# Nanobody design review: a bacterial MIP18 family-like domain-containing protein

Target sequence: MIDEPEKLKQKVLAALGAVRDPSTGMQVTDLPLLDKLEIDENGVIITLTPSSNICPLIFKLGDDMKRAAKQAAPDLPIRFIINNHRQKREVEECLSDI

Starting nanobody, numbered sequentially along the chain: QVQLQESGGGLVQAGGSLRLSCAASGTISSINPMGWYRQAPGKEREFVAAINFFGKTNYADSVKGRFTISRDNAKNTVYLQMNSLKPEDTAVYYCAVSEGINPLPPDYAYWGQGTQVTVSS

In silico complex, binder last:
Amino acid sequence: MIDEPEKLKQKVLAALGAVRDPSTGMQVTDLPLLDKLEIDENGVIITLTPSSNICPLIFKLGDDMKRAAKQAAPDLPIRFIINNHRQKREVEECLSDI
Amino acid sequence: QVQLQESGGGLVQAGGSLRLSCAASGTISSINPMGWYRQAPGKEREFVAAINFFGKTNYADSVKGRFTISRDNAKNTVYLQMNSLKPEDTAVYYCAVSEGINPLPPDYAYWGQGTQVTVSS
């Protein structure tokens, strides 16, 4: 499956729009948590910036976002960059494909 | 590199309408929010309106109900329809685009040069 990079970005973001924060019911795409979305030769890169460095839902929301991104871009690895979290490396290693 | 070109400014009588346009060119994605800010002489630049990829809009209280932001994702162009204009709307209007997903300030990375809107009584 070959899409133009811009079309793939749009597809991934649209898929992320179906993910909701279980505590608020808001779409994750409306939260400051979802900071950036990038696609390059290394895959899909999702940057998360939680408002609290102890966010308890980052693993759950990250996993939900990863599953949605995988459906939209099944041939690319999904990687996470986590800002402002005391368990940054642990979360990145848990969620990222590589 | 992103370039933003605003157009549609000018002189209009109070109660009148103007439509601003901003075309983005260069390495820009439709997933990045776009918005409008304005700055009157001697004042700080203030937020006016923003729109994200899904079409969700945010407005400053001072323009809510009078201004409407819209976007053509295919052209990477954002518009600002300004109705019921007042002399206090007189300002230079700037287009902005974010590198992120969230349309809330202050995360806009690229700015246009601005277009003057003057509302006379």

All structures and binding outcomes here are computed predictions, not assay results.

Step 1. Introduce phenylalanine 54 to leucine, lysine 56 to asparagine, glutamate 99 to proline and asparagine 102 to histidine, and predicted binding declines sharply. In the starting binder, CDR2's Phe54 rests against target Leu13, while Lys56 and CDR3's Glu99 form salt bridges with target Asp30 and Lys36 respectively. The variant has no reliable pose, possibly because those charges are gone. The starting design remains the reference.

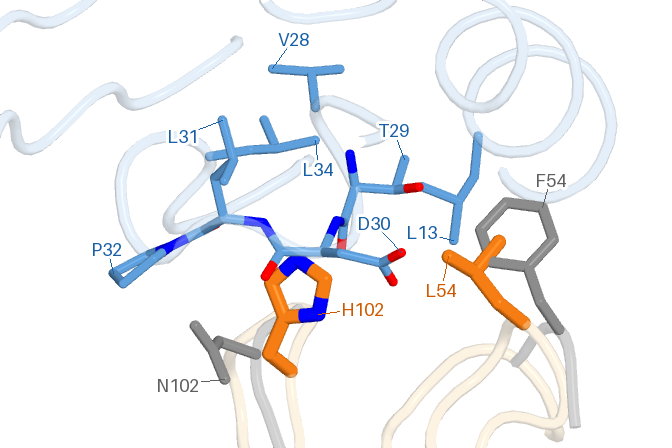
Phenylalanine 54 to leucine and asparagine 102 to histidine (old gray, new orange), overlaid on the earlier pose near target Leu13 and Leu31 (blue). In every panel, a dashed line is a polar contact in that particular model; the text follows the consensus of the predictions, so the two can differ.

Step 2. Phenylalanine 54 to isoleucine, lysine 56 to serine, asparagine 102 to histidine and tyrosine 108 to glutamate, compared with the reference, are predicted to reduce affinity greatly. Serine cannot keep the salt bridge to target Asp30, but the variant's placement is too uncertain to assign blame.

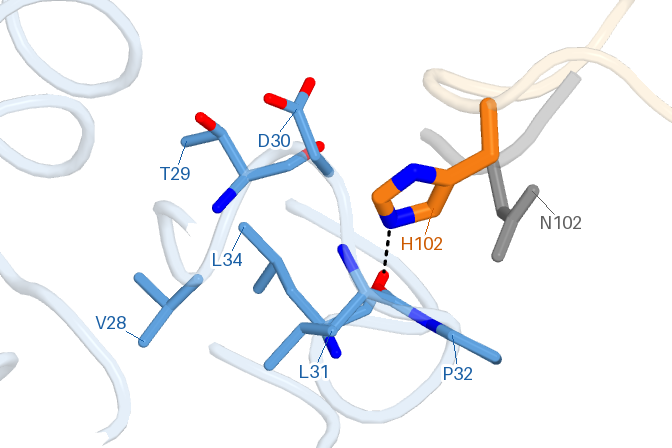
Asparagine 102 to histidine, near target Leu31 and Pro32.

Step 3. If you change serine 29 to phenylalanine, serine 30 to threonine, isoleucine 31 to threonine and phenylalanine 54 to tyrosine, modelled binding falls steeply. The reference's CDR1 serines hydrogen-bond to target Glu6 and Gln10, and its Ile31 covers target Leu13 and Leu37. No dependable pose emerges, perhaps because this mix of polar and greasy contacts is upset.

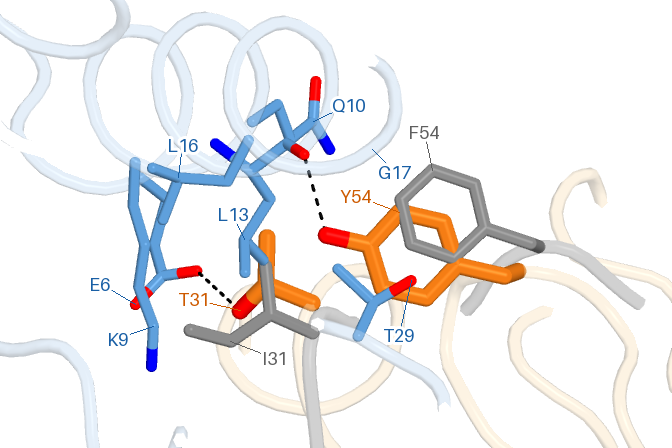
Isoleucine 31 to threonine and phenylalanine 54 to tyrosine, near target Gln10 and Leu13.

Step 4. Put simply, glutamate 99 to aspartate, glycine 100 to phenylalanine, proline 103 to lysine and alanine 109 to threonine are expected to make the binder stick far less tightly. Its Gly100 only brushes target Asp35 and Lys36. A ring might crowd that strand, though no trustworthy pose confirms this.

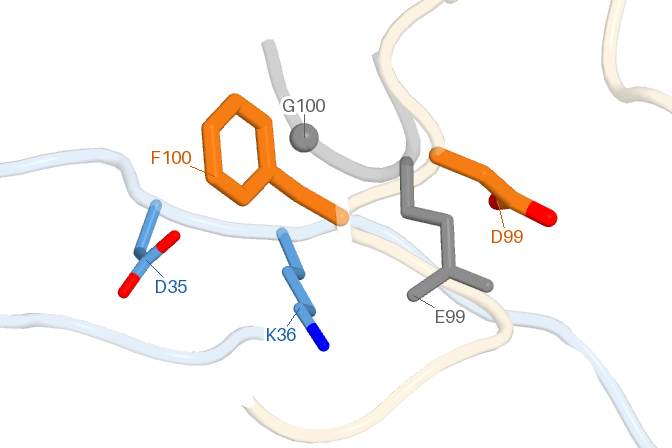
Glycine 100 to phenylalanine and glutamate 99 to aspartate, overlaid near target Asp35 and Lys36.

Step 5. For serine 30 to isoleucine with glutamate 99 to arginine, the predicted change in binding is a large decrease. The old side chains pair with target Gln10 and Lys36, through a hydrogen bond and a salt bridge that the replacements cannot reproduce. The new contacts are unresolved.

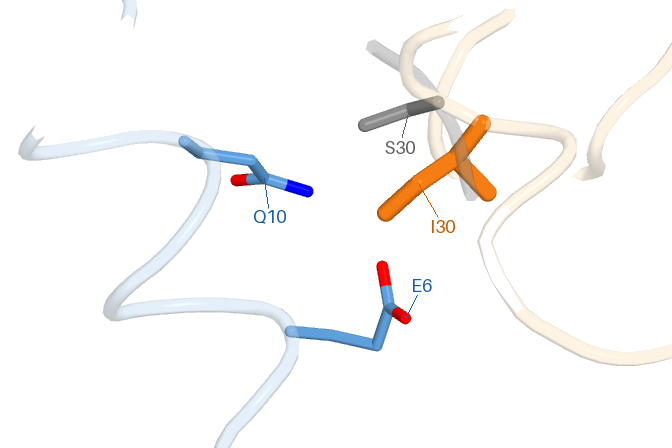
Serine 30 to isoleucine, overlaid near target Glu6 and Gln10.

Step 6. Introduce serine 29 to tyrosine, phenylalanines 53 and 54 to tyrosine and asparagine 102 to serine, and you get a steep decline in computed binding. Both binder phenylalanines lie against the target helix bearing Leu13, where added hydroxyls may be costly to bury. The variant cannot be placed reliably, and the reference stands.

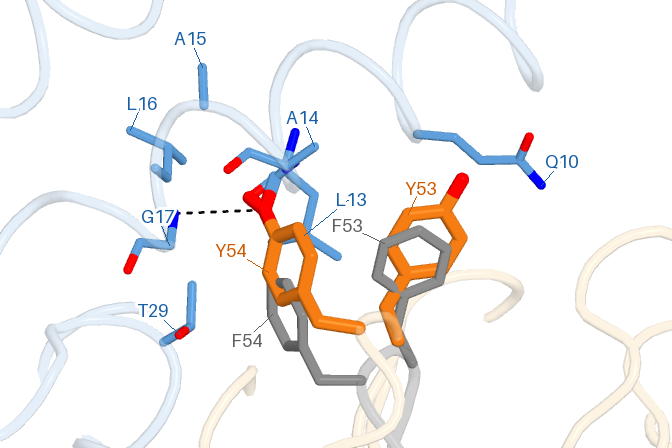
Phenylalanines 53 and 54 to tyrosine, near target Leu13 and Ala14.

Step 7. Isoleucine 28 to glycine, glutamate 99 to arginine, glycine 100 to histidine and asparagine 102 to histidine are predicted to enhance affinity over the reference. Binder Gly28 gains a backbone hydrogen bond to target Glu6. Glancing CDR3 contacts become firmer: His100 hydrogen-bonds to target Asp35, and His102 settles against target Leu31 and Pro32. These gains may outweigh the lost salt bridge to target Lys36, which Arg99 merely grazes. This design becomes the reference.

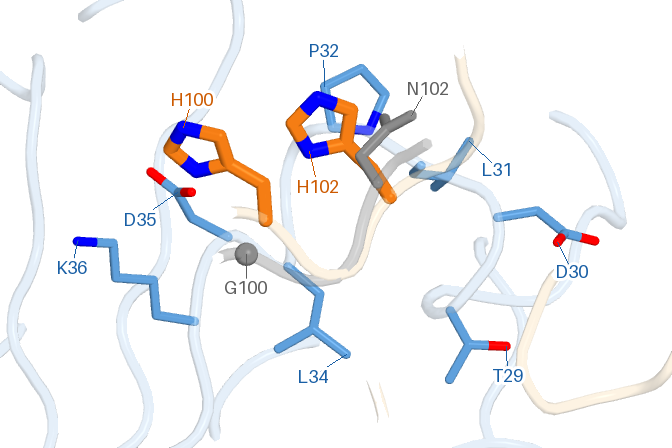
Asparagine 102 and glycine 100 to histidine, near target Leu31, Pro32 and Asp35.

Step 8. If you change glycine 28 to arginine, phenylalanine 53 to leucine, phenylalanine 54 to tryptophan and isoleucine 101 to valine, predicted binding drops sharply. The reference's Ile101 reaches target Leu13 and lies along Leu34 through Leu37. Valine may underfill that surface, but the pose is uncertain and no replacement is isolated.

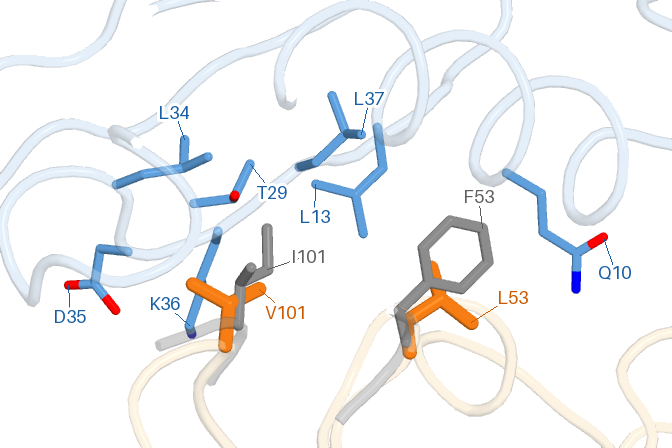
Isoleucine 101 to valine and phenylalanine 53 to leucine, overlaid near target Leu13 and Leu34.

Step 9. Glycine 26 to tyrosine, isoleucine 31 to asparagine, phenylalanine 53 to tyrosine and proline 103 to tyrosine make the modelled binder hold much less tightly. In the reference, Ile31 and Phe53 cover target Leu13, and Pro103 meets target Asp30. Added polarity around that leucine could contribute to the lack of a clear pose.

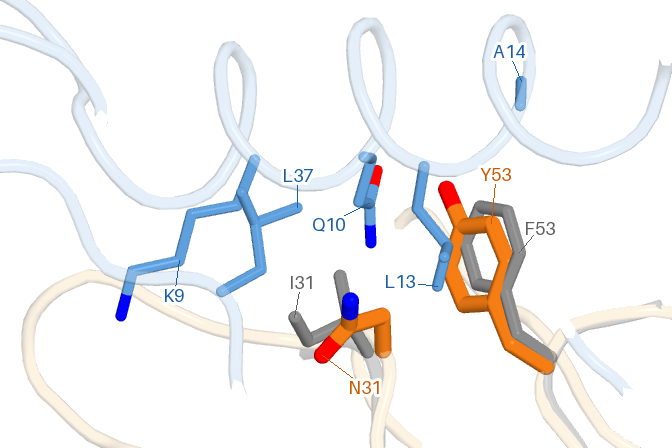
Phenylalanine 53 to tyrosine and isoleucine 31 to asparagine, overlaid near target Gln10 and Leu13.

Step 10. For serine 30 to isoleucine, proline 33 to threonine, phenylalanine 53 to isoleucine and phenylalanine 54 to leucine, the predicted change in binding is a large increase. The pose shifts. Binder position 30 trades hydrogen bonds with target Glu6 and Gln10 for packing against Glu38, while binder Ser29 gains contacts with target Pro5, Glu6 and Lys9. The binder's smaller Ile53 and Leu54 still touch target Leu13, its Gly28 loses its hydrogen bond, and position 33 still makes no steady contact. Leu54 and Ile30 also appear in the losses of steps 1 and 5, so their value probably depends on context. All four replacements enter the reference.

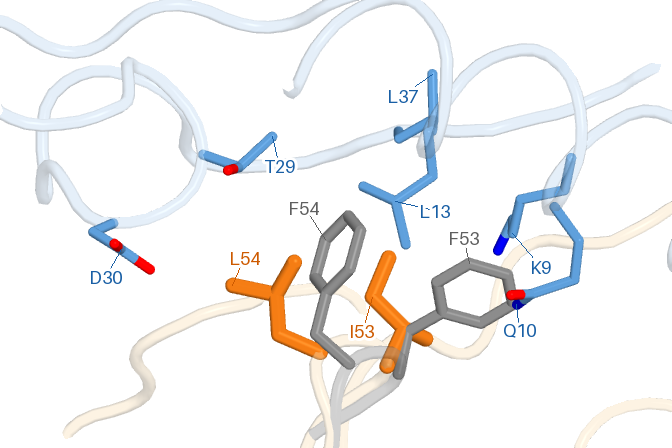
Phenylalanine 54 to leucine and phenylalanine 53 to isoleucine, with the old binder overlaid on the new pose near target Leu13 and Thr29.

Step 11. Introduce isoleucine 30 to valine, asparagine 32 to tyrosine, leucine 54 to aspartate and histidine 100 to tyrosine, and expected binding declines heavily. The reference's Asn32 hydrogen-bonds to target Lys9 and the Leu37 backbone. Tyrosine may disrupt this, and aspartate seems ill suited to target Leu13, though the variant's pose is unresolved.

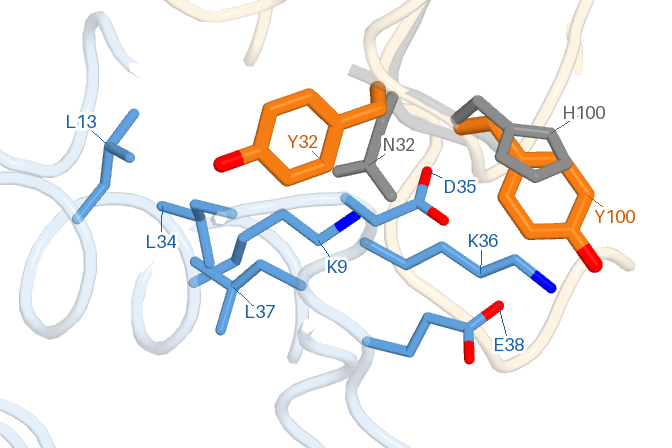
Asparagine 32 and histidine 100 to tyrosine, overlaid near target Lys9, Asp35 and Leu37.

Step 12. Arginine 99 to lysine, histidine 100 to asparagine, isoleucine 101 to threonine and histidine 102 to valine are predicted to reduce affinity far below the reference's. That CDR3 stretch grips the target's loop and strand, with Arg99 now forming a salt bridge to target Glu38. Smaller side chains plausibly loosen the grip, and no convincing pose remains.

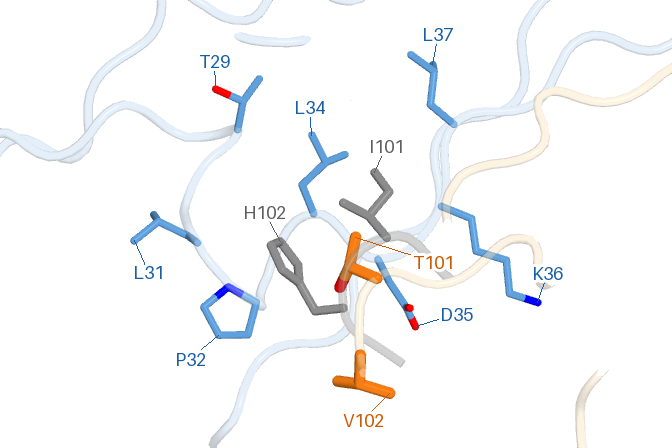
Isoleucine 101 to threonine and histidine 102 to valine, overlaid near target Leu31, Leu34 and Asp35.

Step 13. If you change lysine 56 to asparagine and tyrosine 108 to glutamate, computed binding goes down sharply and the pose becomes uncertain. Neither binder residue steadily touches the target in the reference, so contacts do not explain this.

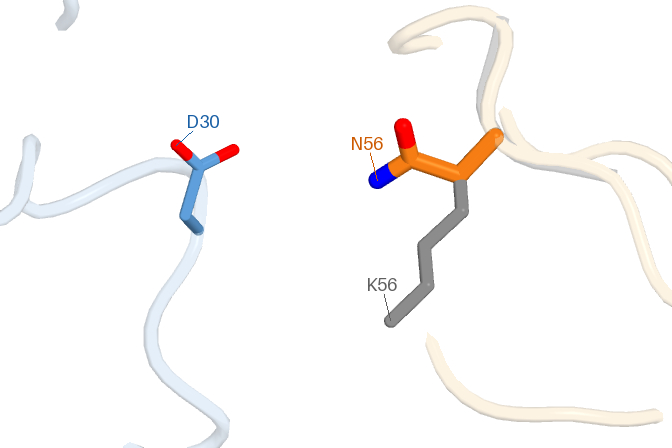
Lysine 56 to asparagine, overlaid near target Asp30.

Step 14. Put simply, glycine 28 to leucine and histidine 100 to phenylalanine are predicted to make the binder stick far less tightly. Phenylalanine cannot supply histidine's hydrogen bond to target Asp35, and leucine may crowd target Pro5 and Glu6. Without a reliable pose, either could be responsible.

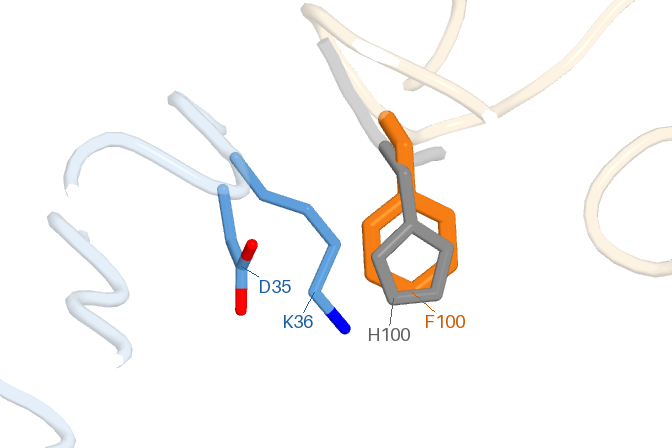
Histidine 100 to phenylalanine, near target Asp35 and Lys36.

Step 15. For proline 103 to arginine with tyrosine 108 to glutamate, the computed change in binding is an increase. Neither CDR3 position contacts the target steadily, before or after. The effect may be indirect: binder His102 gains packing against target Leu31 and a hydrogen bond to the Leu34 backbone, although His100 stops leaning on target Lys36. Both replacements join the reference.

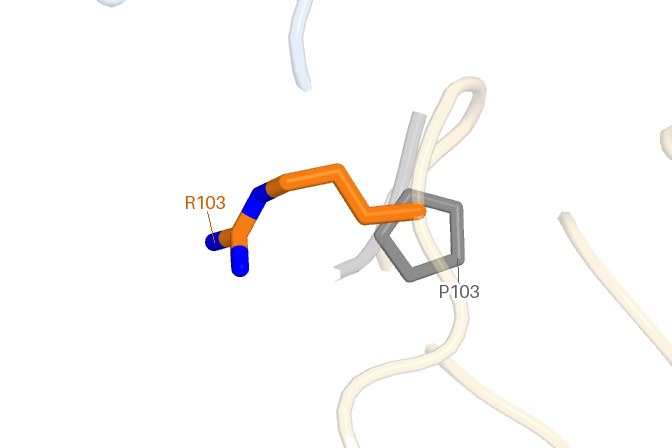
Proline 103 to arginine, with no target residue close enough to draw.

Step 16. Introduce isoleucine 31 to glutamine and asparagine 32 to tryptophan, and you get a large decline in predicted binding. Binder Trp32 presses against target Lys9, Leu13 and Leu37 and keeps the bond to Leu37's backbone. However, both replaced positions lose their hydrogen bonds to Lys9, and binder Ser29 loses contacts with target Pro5, Glu6 and Lys9. Extra packing apparently cannot compensate for this polar network.

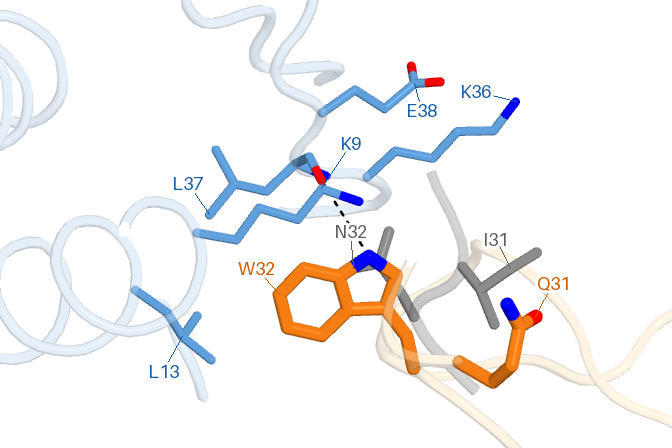
Asparagine 32 to tryptophan and isoleucine 31 to glutamine, near target Lys9, Leu13 and Leu37.

Step 17. Glycine 28 to arginine, serine 29 to glycine, leucine 54 to asparagine and isoleucine 101 to leucine, compared with the reference, are predicted to reduce affinity greatly. Binder Leu101 preserves isoleucine's contacts and Arg28 only skims target Glu6, but Gly29 keeps just its backbone bond to target Lys9. Binder Asn54 exchanges packing against target Leu13 and Thr29 for hydrogen bonds to Thr29 and Asp30. The losses at positions 29 and 54 seem the likelier causes.

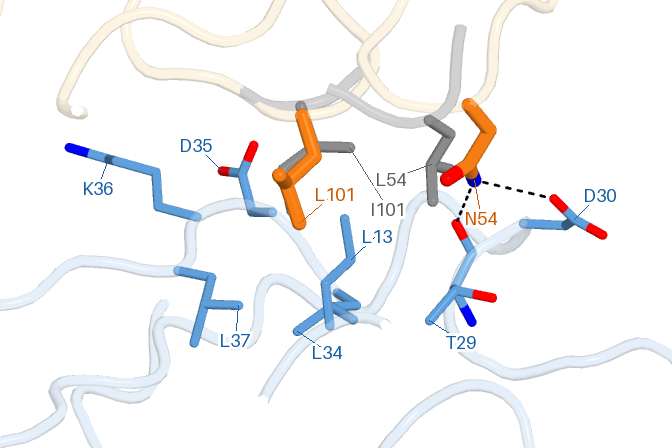
Isoleucine 101 to leucine and leucine 54 to asparagine, near target Leu13, Thr29 and Asp35.

The best predicted design carries the replacements from steps 7, 10 and 15: QVQLQESGGGLVQAGGSLRLSCAASGTGSIINTMGWYRQAPGKEREFVAAINILGKTNYADSVKGRFTISRDNAKNTVYLQMNSLKPEDTAVYYCAVSRHIHRLPPDEAYWGQGTQVTVSS

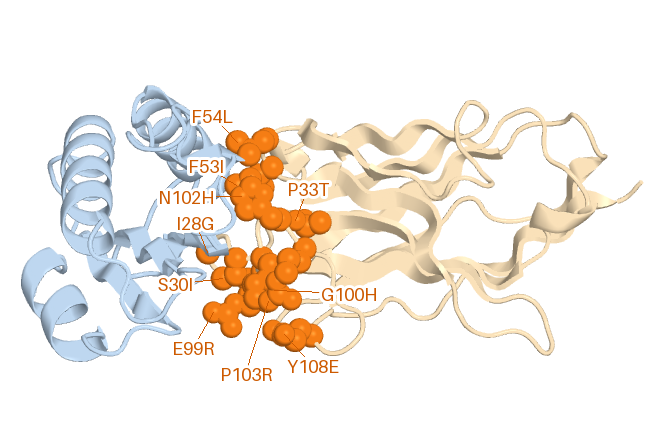
The final complex, with the target pale blue, the binder pale orange and side chains that differ from the start as orange spheres.

This design has a confidently modelled interface and is predicted to bind far better than the start. In CDR1, the predictions favor small polar side chains at 29 and 32: serine bonding to target Glu6, Lys9 and the Ile39 backbone, and asparagine to Lys9 and the Leu37 backbone. They favor aliphatic residues at binder position 30, against target Glu38, and at 53 and 54, over target Leu13. Framework Asn73 and Asn76 add contacts to target Gln10 and Glu6.

In CDR3, they favor Arg99 paired with target Glu38, a hydrogen-bonding His100 at target Asp35, a hydrophobic Ile101 whose backbone bonds to that same strand, and His102 against the target loop around Leu31. They argue against bulky aromatics at binder positions 29 and 32, polar replacements at 31, 53 and 54, and phenylalanine or tyrosine at 100. Since no replacement is tested alone, these preferences belong to combinations and may change with the pose.